User: A lone tryptophan sits in a loop of the binding site on this target, the mycothiol-dependent maleylpyruvate isomerase metal-binding domain-containing protein from Actinomycetes. What does this site want from a 63-residue minibinder?

Target: MINRIDSAIDVTAAIVEGIHADQLPAPSLCSGWDNRFELNHLVGGMRIFAGELSGASVDRDHHDDWLGADHHAAFKTAAELDRAAWHRPDALHTTVHLGFGRVPGHLAALIHLTEVVVHGVDLAVTTGQEELVDQRQCAELLDTMRDMDFGAFRRPGMFGPELAAPDGVAAHWRLLAFVGRDFGDTWMGSRIG

Starting binder: SSSNISNPALIIVLYPILTYIPDKEKILKILKDVLKELKEKGGDPDDIEFLEDVVENFEKIVQ

Backbone model:
């Protein structure tokens, strides 16, 4: 688990480094969001989880402005704190206090891995950096998620229905199709072949 | 009151809903609908108890 989080941070860090400030207002793959909102969410999550694991809980809301004026510096700082926190000996046994409840460390790690990978892939697609996506990482996460029961959670306002993915579609598109991201026709028209 | 969640999908789906949507009344409606479905389909008692606690916390906030 910790090695998967490290690899996810490394891949997503490379993608974030390539995001220019003028790409932040563009629509994200998350319906109703722009790239700035999605990146801010990712950074805020990294800061909140790192604080909970290290015993230095932040008194900031997930909706706060975590990016400020320099999204590269904000992500870099969050990634350094996040990596250090997950490498603590007791990270997977630490209770993480989220605003909605208490989560055991091993489930918190699974949430965090999913958030770092999926939001990283979203940003890679919308910023033209799909070549940086780790296809093996996406395939491994998809296999992990397919062992779970999403049936009750495939509903309006949560996960959308799983989209059909044609044969030969890259693993990152199959992962996004599984989580029901709204792409319009982008992945179906440009990813077959 | 246990934190022993049996289905990790519950947490993966709930986290983005609970952390991104500013309208807490909208969140509460979604959570109640999911809780109703889990109870009707005989979901795991620990998952139901976790979601009941989340719903109760949000009910206090929106009052």
């Amino acid at each position: 688990m910790i090695n998967r989080i490290d690899s996810a941070i490394d891949v997503t860090a490379a993608i974030v480094e390539g995001i220019h400030a003028d790409q932040l207002p563009a629509p994200s793959l998350c319906s109703g969001w722009d790239n700035r909102f999605e990146l801010n969410h990712l950074v805020g999550g990294m800061r909140i989880f790192a604080g909970e694991l290290s015993g230095a809980s932040v008194d900031r809301d997930h909706h706060d402005d975590w990016l400020g004026a320099d999204h590269h510096a904000a992500f870099k700082t969050a990634a350094e704190l996040d990596r250090a926190a997950w490498h603590r000996p007791d990270a997977l046994h630490t209770t993480v206090h989220l605003g909605f409840g208490r989560v055991p460390g091993h489930l918190a790690a699974l949430i965090h891995l999913t958030e770092v990978v999926v939001h990283g892939v979203d940003l890679a697609v919308t910023t033209g950096q799909e070549e940086l996506v780790d296809q093996r990482q996406c395939a491994e996460l998809l296999d992990t998620m397919r062992d779970m029961d999403f049936g009750a959670f495939r509903r309006p306002g949560m996960f959308g229905p799983e989209l059909a993915a044609p044969d030969g579609v890259a693993a990152h598109w199959r992962l996004l199709a599984f989580v029901g991201r709204d792409f319009g026709d982008t992945w179906m028209g440009s990813r077959i072949g | 009151s246990s934190s022993n969640i049996s289905n990790p999908a519950l947490i993966i789906v709930l986290y983005p809903i609970l952390t991104y949507i500013p309208d807490k009344e909208k969140i509460l409606k979604i959570l109640k609908d999911v809780l109703k479905e889990l109870k009707e389909k005989g979901g795991d008692p620990d998952d139901i108890e976790f979601l009941e606690d989340v719903v109760e916390n949000f009910e206090k906030i929106v009052q």

Model: Mutating the binder offers clues. Each mutant is built from and compared with the parent sequence, meaning the best design so far. All structures and binding effects here are predicted by computation, not measured in a laboratory.

User: What happens with N7E, I21G and V34A?

Model: Binder Asn7 hydrogen-bonds to the backbone of target Asp149, Ile21 grazes target His63, and Val34 rests on target Phe153 and Met158. The mutant underperforms in silico and has no reliable pose. Trimming Val34 may cost hydrophobic contact, but the three effects cannot be separated.

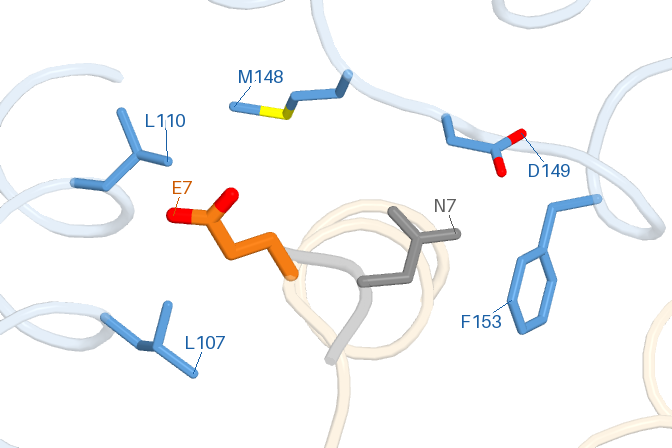
N7E is shown near target Asp149 and Phe153, with the old side chain gray, the new one orange and target residues blue. Throughout, dashed lines are the polar contacts of just the one model drawn; only those that persist from model to model count as bonds in the text.

User: How about N7L, A9I and I12M?

Model: Asn7 makes that backbone bond, while in binder helix 1, Ala9 meets target Phe150 and Phe153, and Ile12 meets target Leu110, Met148 and Phe150. The combination is predicted to destabilize the complex greatly. No dependable placement emerges, though larger or longer side chains may crowd this helix face.

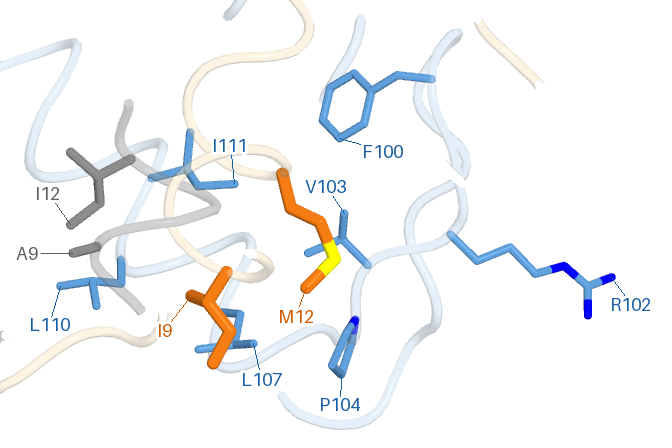
I12M and A9I are overlaid on the parent pose near target Leu107, Leu110 and Ile111.

User: And L14K, I30V and D33Y?

Model: Binder Leu14 has no steady partner. In helix 2, Ile30 lies against target Gly157 and Met158, and Asp33 brushes target Arg155. This mutant underperforms badly in silico. Its pose is unresolved, so contacts cannot explain why.

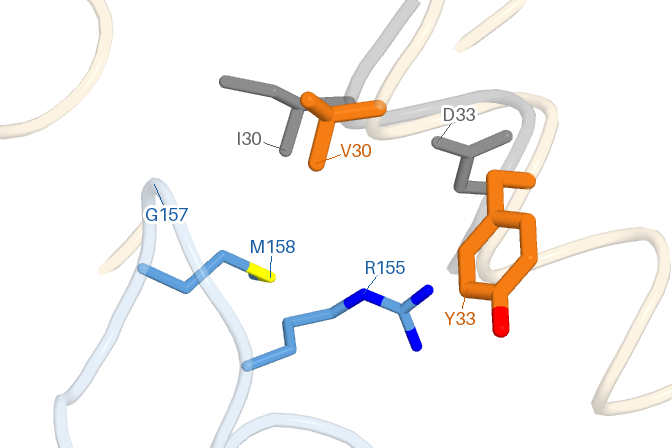
I30V and D33Y are overlaid on the parent pose beside target Arg155, Gly157 and Met158.

User: What about D33S with V34R?

Model: Binder Asp33 only just reaches target Arg155, and Val34 covers target Phe153 and Met158. The pair is predicted to destabilize the complex strongly. The geometry is uncertain, but arginine would bring bulk and positive charge to a greasy patch beside target Arg155.

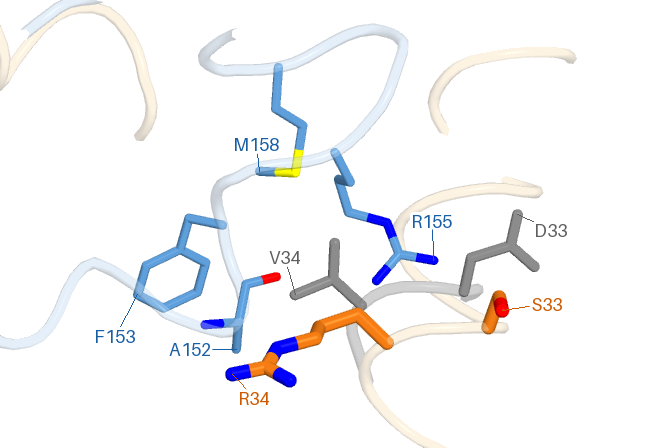
V34R and D33S are overlaid on the parent pose near target Phe153, Arg155 and Met158.

User: What do L10Y and V13F do?

Model: Binder Leu10 touches target Phe153, and Val13 nestles among target Phe150, Phe153, Met158 and Phe159. The mutant underperforms in silico, with no trustworthy pose. A pocket that fits valine may lack room for a ring.

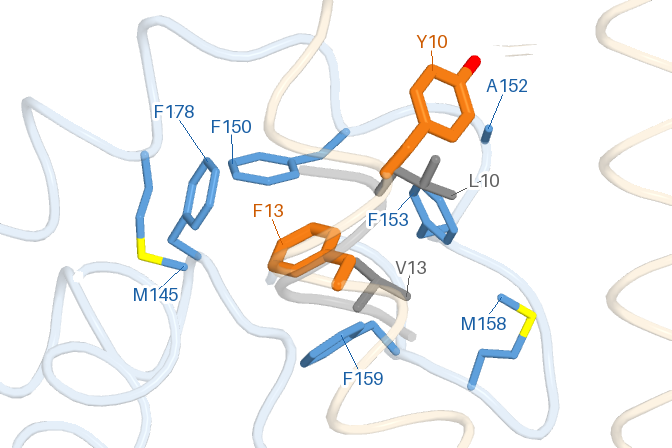
V13F and L10Y appear with target Phe150, Phe153 and Phe159.

User: How about P16H and D33S?

Model: Binder Pro16, in helix 1, has no consistent contact, and Asp33 skims target Arg155. These mutations are predicted to stabilize the complex, and both enter the parent sequence. His16 hydrogen-bonds to the backbone of target Met158 and leans on target Phe159, while Ser33 hydrogen-bonds to target Arg155. Binder Leu14 and Thr19 gain contact with target Phe100 and His41 respectively, though Tyr20 loses target His41 and His119. Either new side chain could be responsible, and removing proline may also regularize the helix.

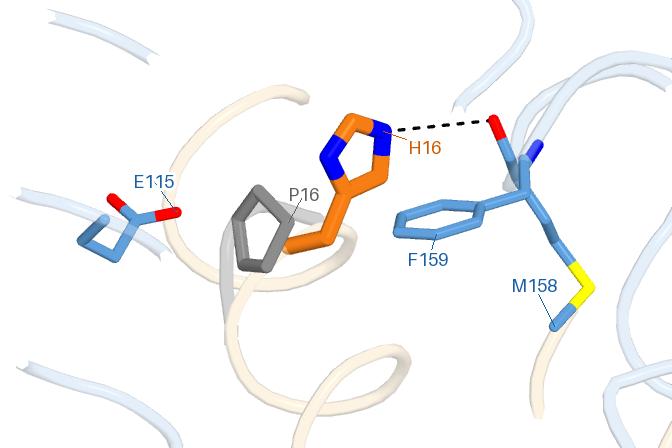
P16H is shown with target Glu115, Met158 and Phe159.

User: What comes of I11A, I21T and E56K?

Model: Binder Ile11 lies against target Phe100 and Ile111, Ile21 grazes target Gly157, and Glu56, in helix 3, has no steady partner. The mutant outperforms in silico and becomes the parent sequence. Ala11 still touches target Ile111, which binder Ile12 now reaches too. Binder Ile5 moves from target Leu107 to Val103, Tyr20 gains a backbone hydrogen bond with target Trp33, and Asn7 releases target Asp149. Thr21 and Lys56 make little or no contact, so alanine may be letting the helix settle closer, although its effect is not isolated.

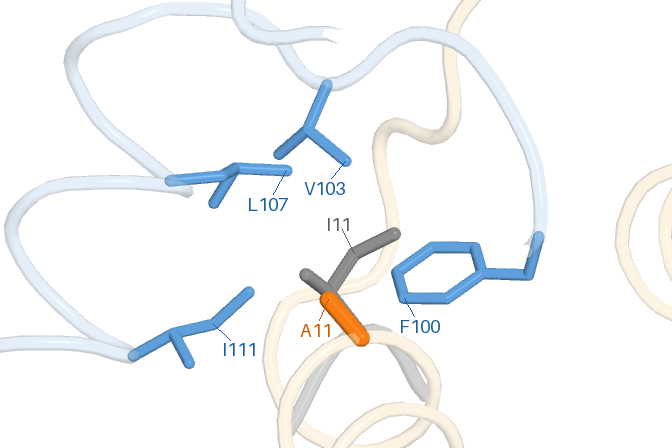
I11A is shown among target Phe100, Val103, Leu107 and Ile111.

User: And A11Q with V13I?

Model: Binder Ala11 meets target Ile111, and Val13 meets target Phe150, Phe153 and Phe159. In silico, this mutant underperforms by a wide margin and cannot be placed reliably. Both side chains grow, which suggests crowding.

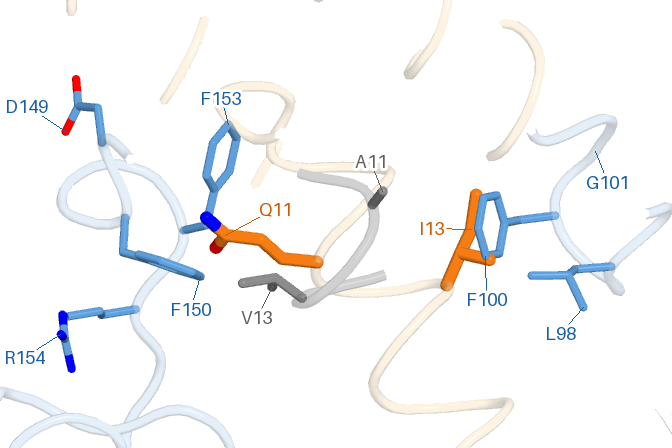
A11Q and V13I are overlaid on the parent pose near target Phe100, Phe150 and Phe153.

User: What about the reversions A11I and S33D?

Model: Binder Ala11 contacts target Ile111, and Ser33 hydrogen-bonds to target Arg155. Reverting them is predicted to destabilize the complex. Ile11 keeps target Ile111, binder Ile5 returns to target Leu107, and Asn7 regains its bond, but Asp33 hardly reaches the arginine. At least one of Ala11 and Ser33 therefore appears useful.

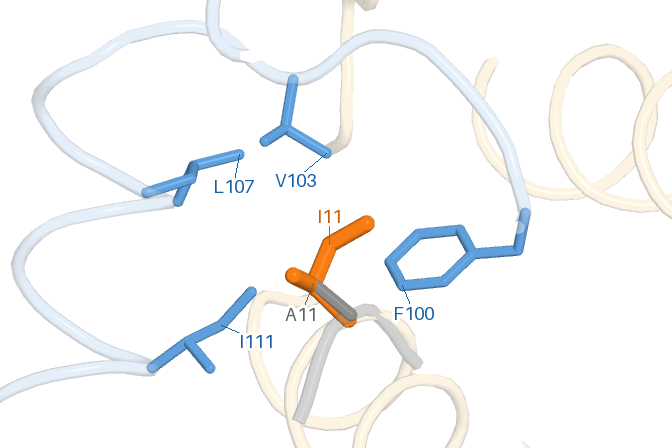
A11I appears beside target Val103, Leu107 and Ile111.

User: How do V13M, T19I and V54Y fare?

Model: Binder Val13 sits in the phenylalanine cluster, Thr19 touches target His62 and makes a backbone hydrogen bond with target His63, and Val54 meets target Phe100. The mutant underperforms heavily in silico. The new side chains keep those packing partners, but the His63 bond disappears, and binder Ala11 and Ile12 both leave target Ile111. Methionine may be propping the helix away from the surface.

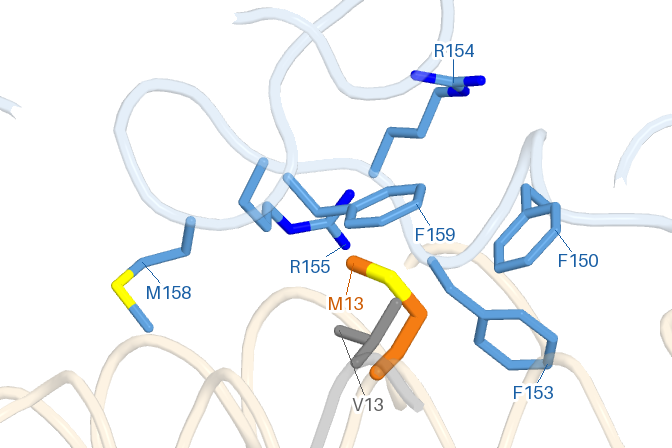
V13M is shown with target Phe150, Phe153 and Phe159.

User: What of N7L and L14W?

Model: Binder Asn7 now lightly brushes target Leu107 and Phe153, while Leu14 rests on target Phe100. Together the mutations are predicted to destabilize the complex severely. Without a credible pose, a clash between tryptophan and target Phe100 is only a guess.

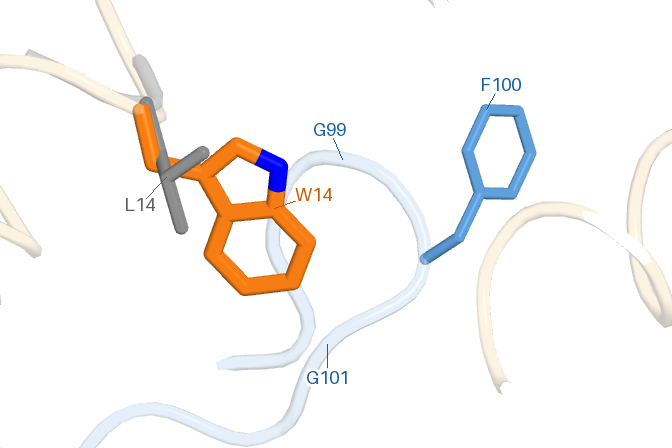
L14W appears beside target Gly99, Phe100 and Gly101.

User: And I5P, A9K and Y20M?

Model: Binder Ile5 touches target Phe100 and Val103, Ala9 faces target Phe150 and Phe153, and Tyr20 lies against target Trp33. This mutant greatly underperforms in silico, leaving its placement unclear. Lysine may put a charge into a tight hydrophobic spot, and the other mutations could weaken packing at both ends of helix 1.

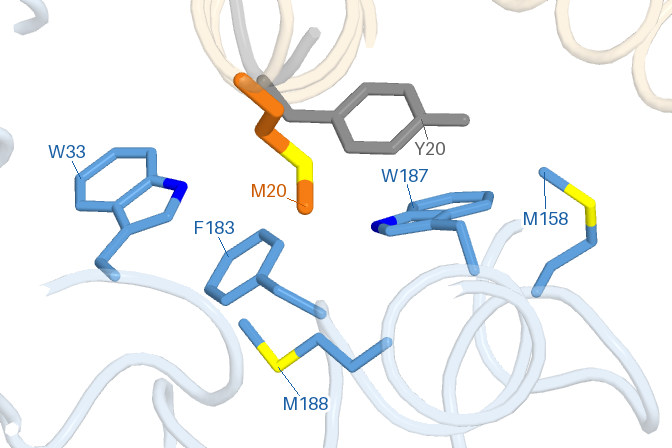
Y20M is shown with target Trp33, Met158 and Phe183.

User: What happens with P8I, L18Y and F50I?

Model: Binder Pro8 contacts target Leu107 and Met148, while Leu18 and Phe50 share target Phe100. The set is predicted to destabilize the complex sharply. Ile8 adds target Leu110 and Tyr18 adds target Gly99, but Ile50 loses steady contact. The additions may not repay the loss of the Phe50 ring, or of a proline suited to starting a helix.

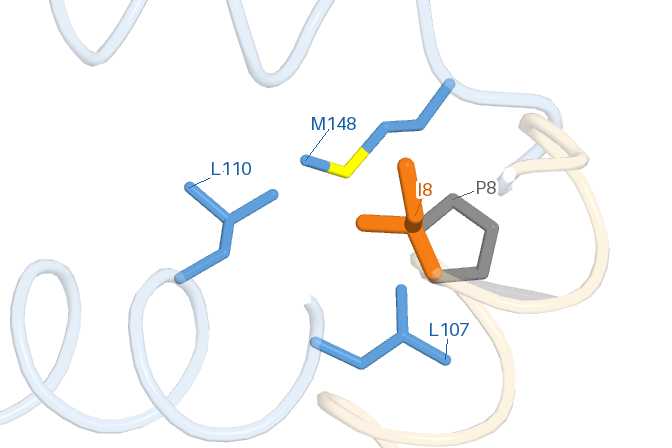
P8I appears with target Leu107, Leu110 and Met148.

User: How about H16L and I17Q?

Model: In the parent sequence, His16 leans on target Phe159 and Ile17 on target Met158. The mutant underperforms substantially in silico. Both contacts persist, and Gln17 adds a hydrogen bond to the backbone of target Met158, but binder Tyr20 loses its bond with target Trp33. Burying a polar amide may cost more than its new bond returns.

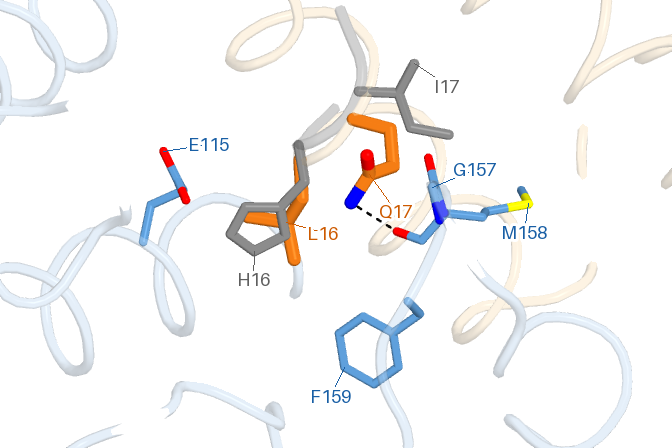
H16L and I17Q are shown beside target Met158 and Phe159.

User: And H16I, I17H and S33D?

Model: Binder His16 and Ile17 have those same partners, and Ser33 bonds to target Arg155. This combination is predicted to destabilize the complex. Ile16 reaches target Phe159 and Phe183, and His17 bonds to the backbones of target Gly157 and Met158. However, Asp33 loses the arginine, and binder Tyr20 trades its bond with target Trp33 for one with target Glu115. Again, new hydrogen bonds seem not to offset what is lost.

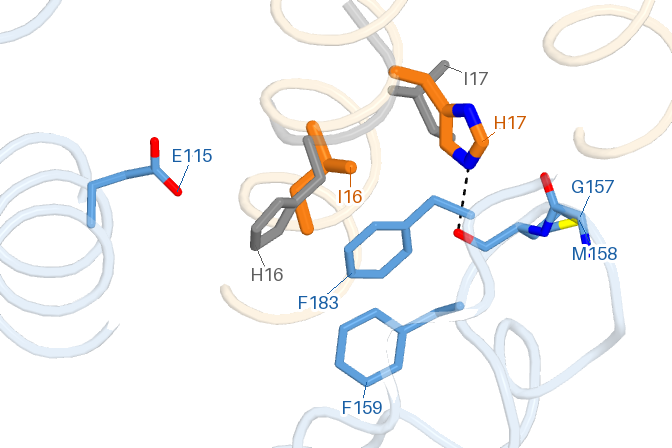
H16I and I17H appear with target Gly157, Met158, Phe159 and Phe183.

User: What do A11K and F58L do?

Model: Binder Ala11 touches target Ile111, whereas Phe58 has no regular target contact. In silico, the mutant underperforms severely. Lys11 lies on target Leu107 instead, binder Ile12 loses target Ile111 and Phe150, and Ile5 loses target Val103. Lysine probably disturbs the seating of helix 1, although F58L might also affect the binder's own fold.

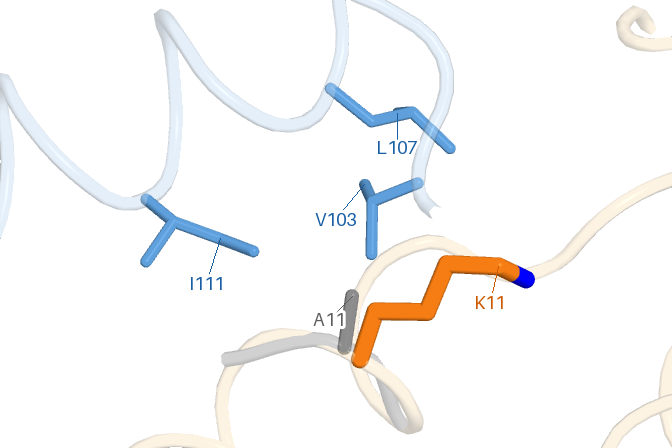
A11K is shown near target Val103, Leu107 and Ile111.

User: What about A11Y with Y15M?

Model: Binder Ala11 meets target Ile111. Tyr15 fits among target Phe49, His62, Leu98, Ile111 and Glu115, hydrogen-bonding to that histidine. The pair is predicted to destabilize the complex greatly. Tyr11 spreads over target Val103, Leu107 and Ile111, but Met15 retains only Ile111, and binder Thr19 leaves target His62. Vacating the tyrosine pocket is a likely cause, perhaps compounded by bulk at binder position 11.

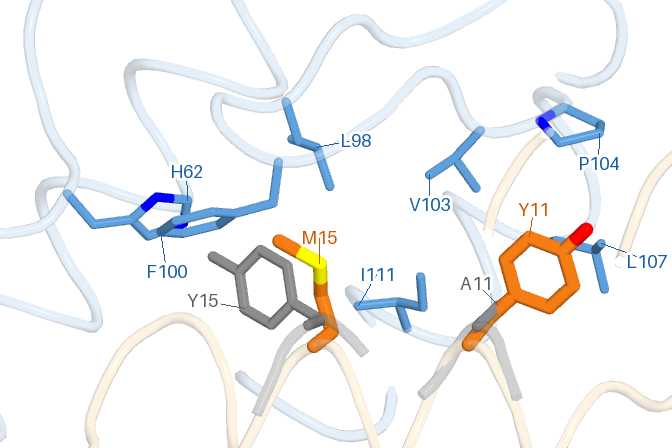
Y15M and A11Y appear with target His62, Leu98, Leu107 and Ile111.

User: And P22D with V34D?

Model: Binder Pro22, in a loop, rests on target His63, and Val34 now lies against target Arg155. The mutant underperforms by a large margin in silico. Asp34 forms a salt bridge with that arginine, but Asp22 has no steady partner, the pose shifts, and binder Tyr20 loses its bond with target Trp33. The charge pair may be a poor exchange for nonpolar packing and a rigid loop.

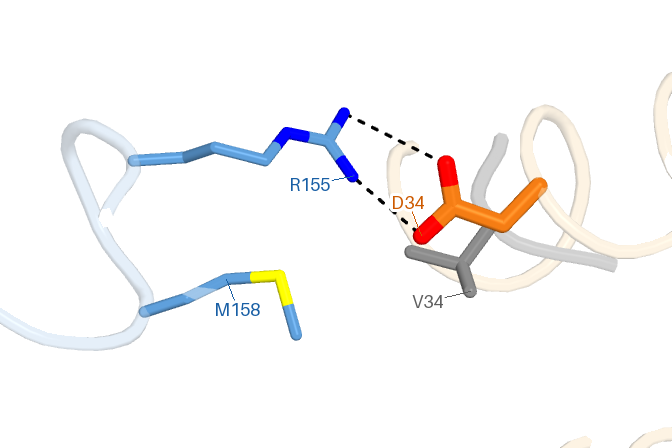
V34D is shown near target Arg155 and Met158, with the parent binder overlaid on the new pose.

User: Which design is best overall?

Model: It carries I11A, P16H, I21T, D33S and E56K. It far outperforms the starting binder in silico, and its interface is predicted with moderate confidence.

Final binder: SSSNISNPALAIVLYHILTYTPDKEKILKILKSVLKELKEKGGDPDDIEFLEDVVKNFEKIVQ

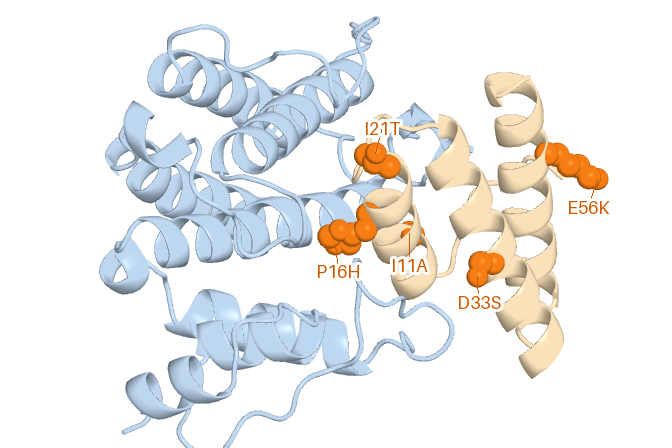
The whole final complex shows the target in pale blue and the binder in pale orange, with side chains that differ from the start as orange spheres.

User: So what does this target want from a binder?

Model: The predictions favor a closely fitting, largely hydrophobic helix 1. Compact binder Ala9 and Val13 face target Phe150 and Phe153, small Ala11 and aliphatic Ile12 meet target Ile111, and Tyr15 supplies a ring and a hydrogen bond at target His62. Binder His16 suits target Phe159, nonpolar Ile17 suits target Met158, and aromatic Tyr20 lies on target Trp33.

Around that core, they favor hydrophobic cover for target Phe100 from binder Ile5, Leu14, Leu18, Phe50 and Val54. Target Arg155 takes a hydrogen bond from binder Ser33, nonpolar contact from Val34 and a salt bridge from Glu37.

Because the mutations come in groups, rules for single positions remain inferences. Still, the predictions argue against enlarging binder positions 9, 11 and 13, removing the rings at 15, 20 and 50, making 17 polar or charging 34, even where such a change adds a hydrogen bond or salt bridge.